Engineer: How does a binder grip a site where exposed hydrophobic side chains lie among charged groups and a glycine-rich loop? The target is an FeS cluster biogenesis domain-containing protein from Bacillaceae.

Its sequence: MIHITKEAQQKLSSIELQDGVLPRVDTNVTGGCGLTINYLFIFDQARKNDTIYHSYGVSIRVDPFTKRYLEGNPPTIDYSDSNGFQVINNVEFDSC

The starting 72-residue minibinder: SEKKEFLKLLKKMYDRFKEDEEARKATKVMLAMMPDPKIFREMLNFLRKIENEDAKEEFLEFGKKLYDKFNQ

Predicted complex (target, then binder):
């Protein structure tokens, strides 16, 4: 499940996307004391085994690896003029 | 616990090789596969094997094999 704020929904409805460019949630990893998976909201091409989440007329694509993280800690997509699109609720792995 | 050991070993590999984007991808893939008990066992055994080696190419190859297998 992916949550989307009113601000993000409104912004997505107002933007014109190039052909083949779609909203997506991806991940990257960063390290500190332990490992953290950060969610990223981006616009990019569809990928081979995407899962599509539909919410309030918005379709968000994720790859199979990102989908595994969503089951335990569903993110929220937000938007503000100062920060653009942001994803809230990273996944932390404690190795310390 | 074996999960704690896995994360400690994986963090060690991440810290060692993190300048390489492919190593960061391998780390991400291995974290995503933790809930699969068969794959978790394979990953833990692999990390134990390479813990004290400079085994960057082996680490990247393991991550790539997991990525390719899971996307089929």
């Amino acid at each position: 499940m992916i949550h989307i704020t009113k601000e993000a929904q409104q912004k997505l409805s107002s933007i014109e996307l190039q052909d083949g460019v779609l909203p997506r949630v991806d991940t990257n990893v960063t390290g500190g004391c332990g490992l953290t998976i950060n969610y990223l909201f981006i616009f990019d091409q569809a990928r081979k085994n995407d899962t599509i989440y539909h919410s309030y007329g918005v379709s968000i694509r994720v790859d199979p690896f990102t989908k595994r993280y969503l089951e335990g800690n569903p993110p929220t997509i937000d938007y503000s003029d100062s920060n653009g699109f942001q994803v809230i609720n990273n996944v932390e792995f404690d190795s310390c | 616990s074996e999960k704690k050991e896995f994360l400690k070993l994986l963090k060690k590999m991440y810290d060692r090789f993190k300048e390489d984007e492919e190593a960061r991808k391998a780390t991400k893939v291995m974290l995503a596969m933790m809930p699969d008990p068969k794959i978790f066992r394979e990953m833990l055994n692999f990390l134990r094997k390479i813990e004290n080696e400079d085994a960057k190419e082996e680490f990247l190859e393991f991550g790539k094999k997991l990525y390719d297998k899971f996307n089929q």

Analyst: It has to cover greasy surfaces while satisfying the polar groups nearby. All structures and binding outcomes here are computed, not measured.

Engineer: Binder K3, in helix 1, has no steady contact. K28, in helix 2, touches target T27, I37 and Y69. Can K3R/K28R be regarded as beneficial?

Analyst: Yes, it is predicted to be, and this mutant becomes the incumbent, the base for further changes. R28 adds a salt bridge to target D63 and a hydrogen bond to T66, while R3 only grazes target F93. Arginine's broad polar tip at 28 may explain the gain, though neither change is isolated.

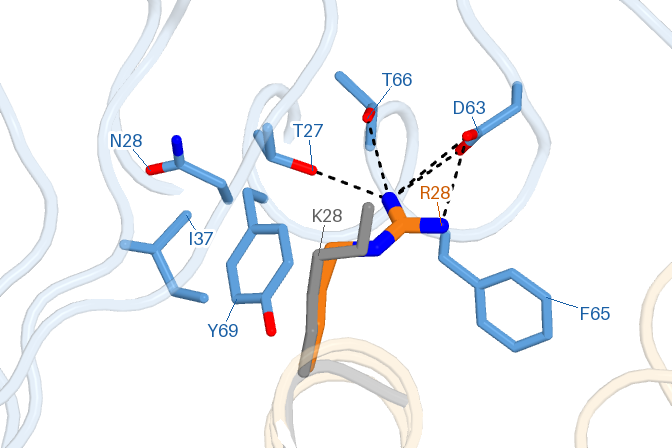
K28R, with the old side chain gray, the new orange, and target residues including T27, D63 and T66 blue. In every panel, a dashed line is a polar contact in that particular model; only those that persist from model to model count as bonds in the text.

Engineer: Binder R28 holds that salt bridge, and terminal Q72 brushes target N49. Does R28H/Q72H leave binding intact?

Analyst: No, predicted binding is badly impaired. H72 has no steady partner. H28 still hydrogen-bonds to target T27 but loses D63 and T66, plausibly because histidine is shorter and mostly neutral.

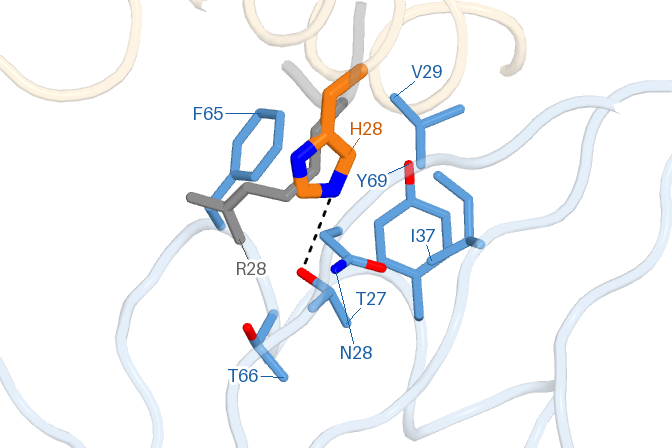
R28H beside target T27, V29, I37 and Y69.

Engineer: Binder F70, in helix 4, rests against target F65. Should I expect F70Y to boost binding?

Analyst: Yes, a boost is predicted, and the change is kept. Y70 rests on the same ring, so the contacts don't explain what its hydroxyl adds.

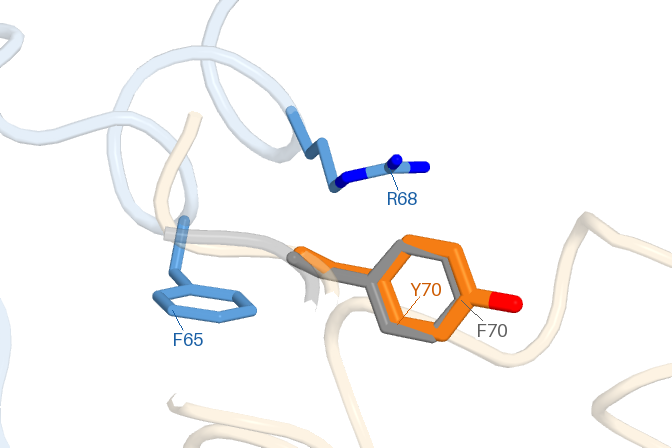
F70Y near target F65 and R68.

Engineer: Binder L31, in helix 2, nestles among target L35, I37, Y69 and F93. Tighter or looser binding after L31V?

Analyst: Much looser, as modelled. V31 misses target L35, and binder M34 loses target F93. Valine seems too short to fill this hydrophobic patch.

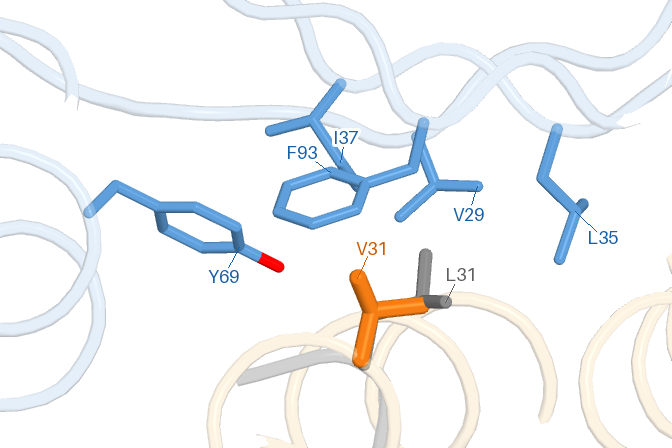
L31V among target L35, I37, Y69 and F93.

Engineer: Binder R28 pairs with target D63, while L60, in helix 4, has no steady contact. R28L/L60E: good idea or bad?

Analyst: Bad idea; predicted binding drops. L28 lies against target T27, N28 and I37 without arginine's salt bridge or hydrogen bonds, and E60 finds no partner. The lost bonds may be responsible, but E60 could also unsettle the fold.

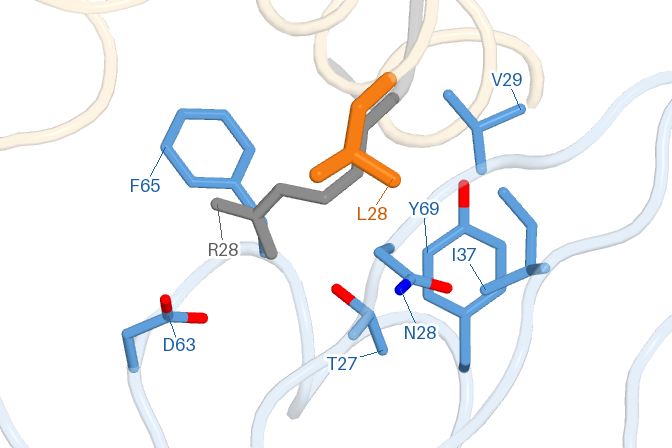
R28L with target T27, N28, I37 and D63.

Engineer: Binder Y67, in helix 4, leans on target F65. Can Y67L be considered beneficial?

Analyst: No, it is predicted to be strongly detrimental. L67 still touches that ring, so the contacts leave this unexplained; perhaps tyrosine's shape fits better.

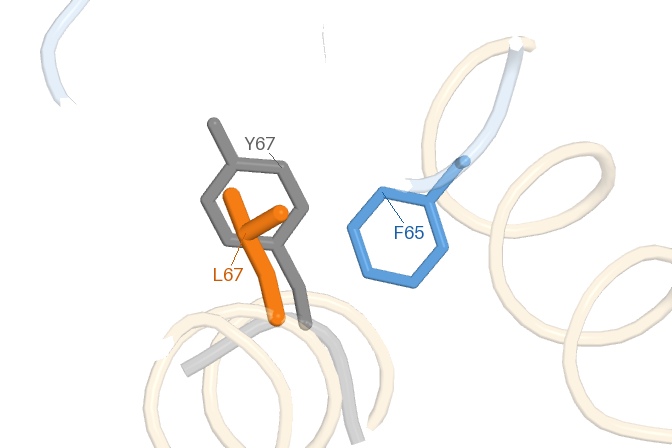
Y67L beside target F65.

Engineer: Binder V29, in helix 2, also meets target F65. Does V29F leave binding intact?

Analyst: No, modelled binding suffers greatly. F29 keeps the same partner. A large ring may crowd a space suited to valine, though the contacts show no cause.

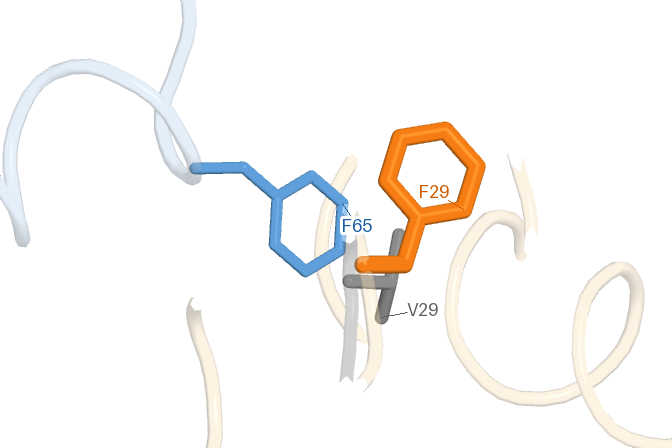
V29F next to target F65.

Engineer: Binder K11, in helix 1, lies along target G31, G34 and L35 and hydrogen-bonds to the G32 backbone. Binder L31 occupies the hydrophobic patch. Should I expect a boost from K11F/L31F?

Analyst: No, expect a steep decline. The mutant cannot be placed reliably on the target, so there are no new contacts to read, and neither change can be singled out.

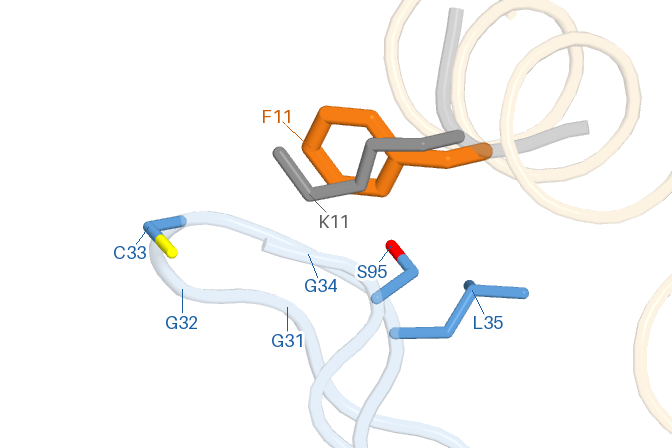
K11F by target G31, G32, G34 and L35.

Engineer: Take L31F alone, replacing the leucine that touches target L35, I37, Y69 and F93. Tighter or looser?

Analyst: Far looser, in the prediction. F31 loses target Y69, binder L7 leaves target F93, and binder R28 stops packing against target T27 and I37. The rigid ring probably displaces its neighbours.

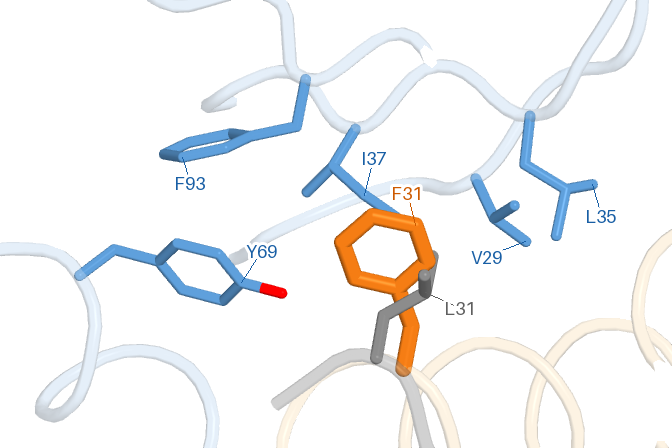
L31F amid target L35, I37, Y69 and F93.

Engineer: Binder Y70 sits against target F65. Is Y70D a good idea or a bad one?

Analyst: A bad one; computed binding drops. D70 keeps that contact and gains a salt bridge to target R68, but binder N71 slips off target P64 and F65. The charge pair apparently cannot replace an aromatic surface.

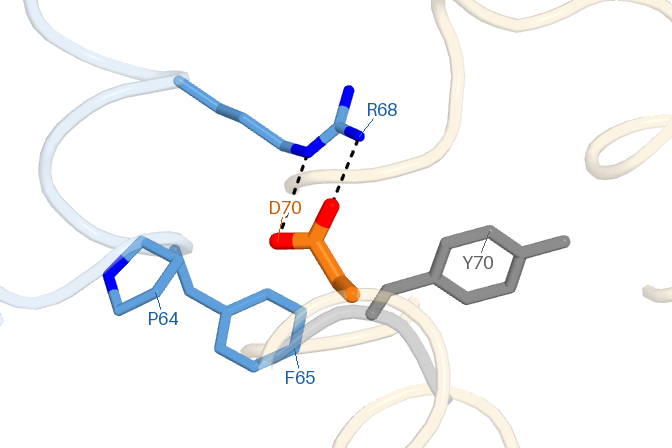
Y70D with target P64, F65 and R68.

Engineer: Back to binder L31, among target L35, I37, Y69 and F93. Can L31Y be regarded as beneficial?

Analyst: No, it is predicted to be detrimental. Y31 keeps those partners and hydrogen-bonds to the target F93 backbone, yet binder L7 and R28 lose packing as they do with phenylalanine. The new bond may partly offset the cost of bulk.

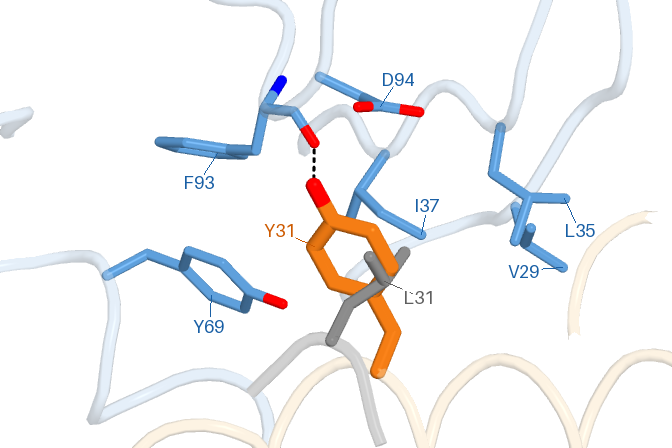
L31Y among target L35, I37, Y69 and F93.

Engineer: Binder M33, in helix 2, spans target F65 and R68. Does M33A leave binding intact?

Analyst: No, it severely impairs predicted binding. A33 only skims target R68. Binder A32 and Y70 gain contacts with that arginine, but these seem a poor substitute for methionine's long nonpolar chain.

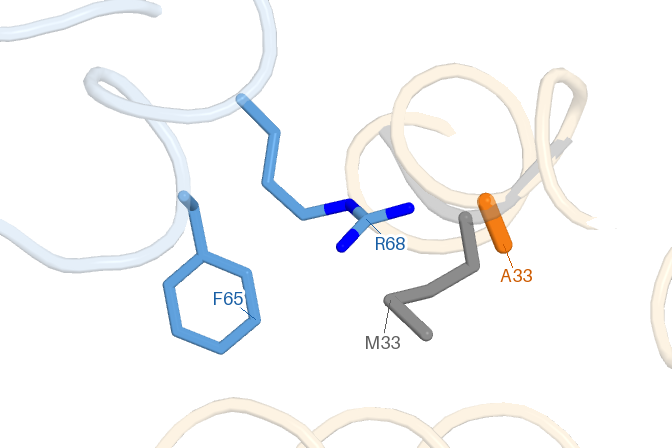
M33A near target F65 and R68.

Engineer: Binder D36, in a loop, has no steady target partner. Should I expect D36E to boost binding?

Analyst: Yes, expect a boost, and this mutant becomes the incumbent. E36 forms a salt bridge with target R68. The extra methylene probably brings the same charge within reach.

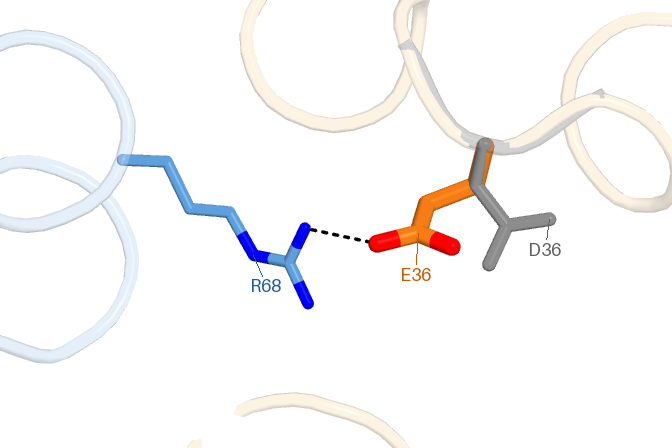
D36E beside target R68.

Engineer: Binder Y14, in helix 1, covers target V29, T30, G31 and L35, hydrogen-bonding to the G31 backbone. Binder A32, in helix 2, tucks against target F65, R68 and Y69. Tighter or looser after Y14N/A32V?

Analyst: Much looser, as computed. N14 retains only target L35, and binder V32 and R28 lose their backbone hydrogen bonds to target Y69. Lost coverage at 14, crowding at 32, or both could be responsible.

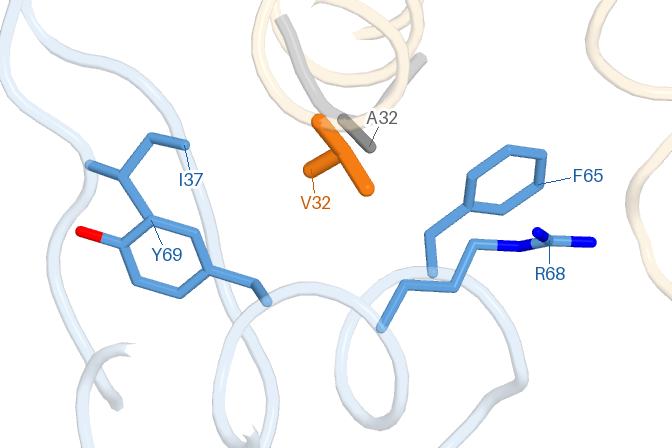
A32V with target I37, F65, R68 and Y69.

Engineer: Binder N71, in the tail, touches target P64 and F65, and its backbone hydrogen-bonds to target N49. N71H: good idea or bad?

Analyst: Bad idea; modelled binding falls. H71 keeps the backbone bond and target F65 but loses P64, and binder L7 loses target D94. The ring may fit this edge less neatly than the amide.

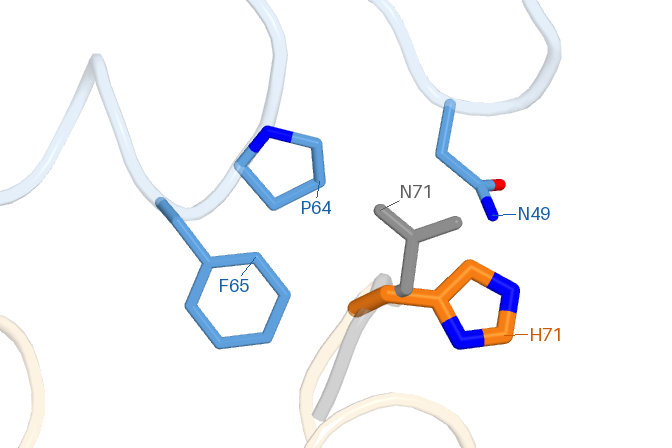
N71H near target N49, P64 and F65.

Engineer: Binder A32 lies close against target F65, R68 and Y69. Can A32L be considered beneficial?

Analyst: No, the prediction is strongly detrimental. L32 reaches target I37 but leaves R68, and the backbone bonds from binder positions 28 and 32 to target Y69 vanish again. Larger side chains probably hold helix 2 away.

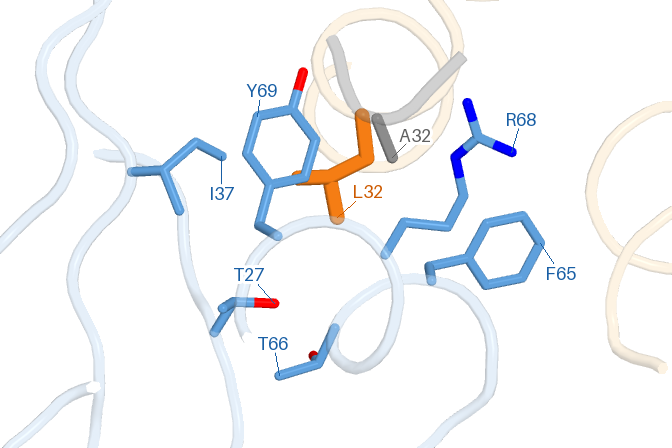
A32L among target I37, F65, R68 and Y69.

Engineer: Binder K11 hydrogen-bonds to the target G32 backbone, and binder M34, in helix 2, touches target F93. Does K11M/M34R leave binding intact?

Analyst: No, predicted binding is greatly impaired, and no trustworthy arrangement emerges. Methionine lacks lysine's hydrogen-bonding amine, and arginine would bring charge to a greasy patch, but either explanation is conjecture.

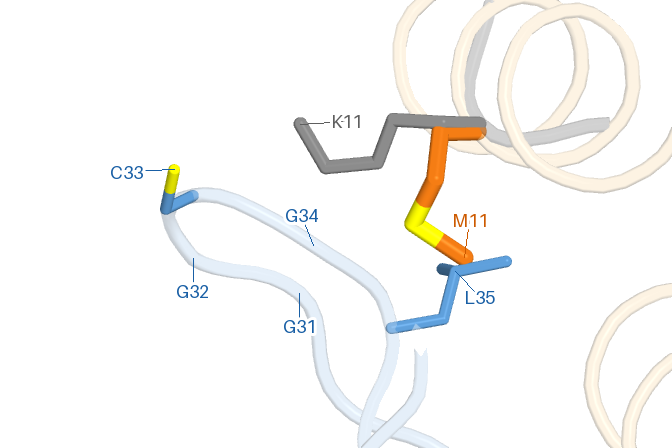
K11M laid onto the earlier design's pose, beside target G32, G34 and L35.

Engineer: Binder Y67 rests on target F65. Should I expect Y67W to boost binding?

Analyst: No, expect a large decline. W67 keeps the contact, but binder R28 loses its hydrogen bond to target T66, and binder A32 leaves target R68. Since leucine also fares badly, shape seems to matter beyond being greasy or aromatic.

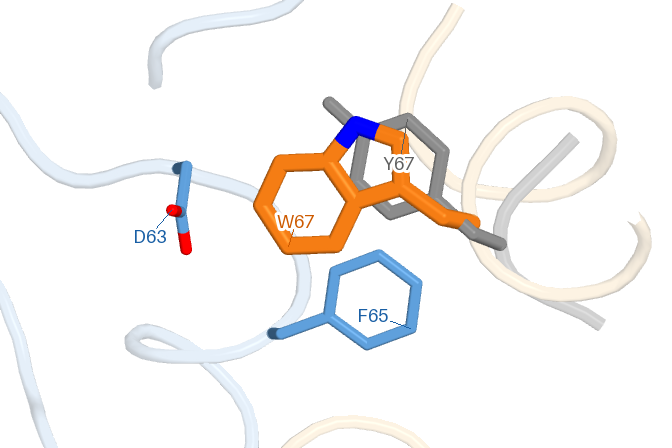
Y67W near target D63 and F65.

Engineer: Which design comes out best overall?

Analyst: The incumbent carrying K3R/K28R/D36E/F70Y. It is predicted to bind far better than the start, with a confidently modelled interface.

Its sequence: SERKEFLKLLKKMYDRFKEDEEARKATRVMLAMMPEPKIFREMLNFLRKIENEDAKEEFLEFGKKLYDKYNQ

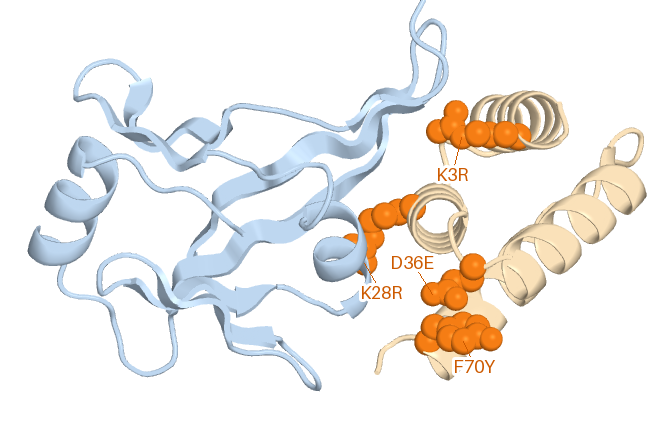
The final complex, with the target pale blue, the binder pale orange, and side chains that differ from the start as orange spheres.

Engineer: So what does this target want from a binder?

Analyst: The predictions favor closely fitted nonpolar side chains: binder L31 against target L35, I37 and F93, a small A32 beside target Y69, and binder V29, M33, Y67 and Y70 around target F65, with N71 at the edge. They also favor charges with enough reach, binder R28 for target D63 and binder E36 for target R68.

Binder K11 and Y14 hydrogen-bond to the target's glycine-rich stretch, and binder M34 covers target F93. They look worth keeping, although each is changed only alongside another position.

The predictions disfavor adding bulk at binder positions 29, 31, 32 or 67, trimming 31, 33 or 67, and trading the ring at 70 for a salt bridge.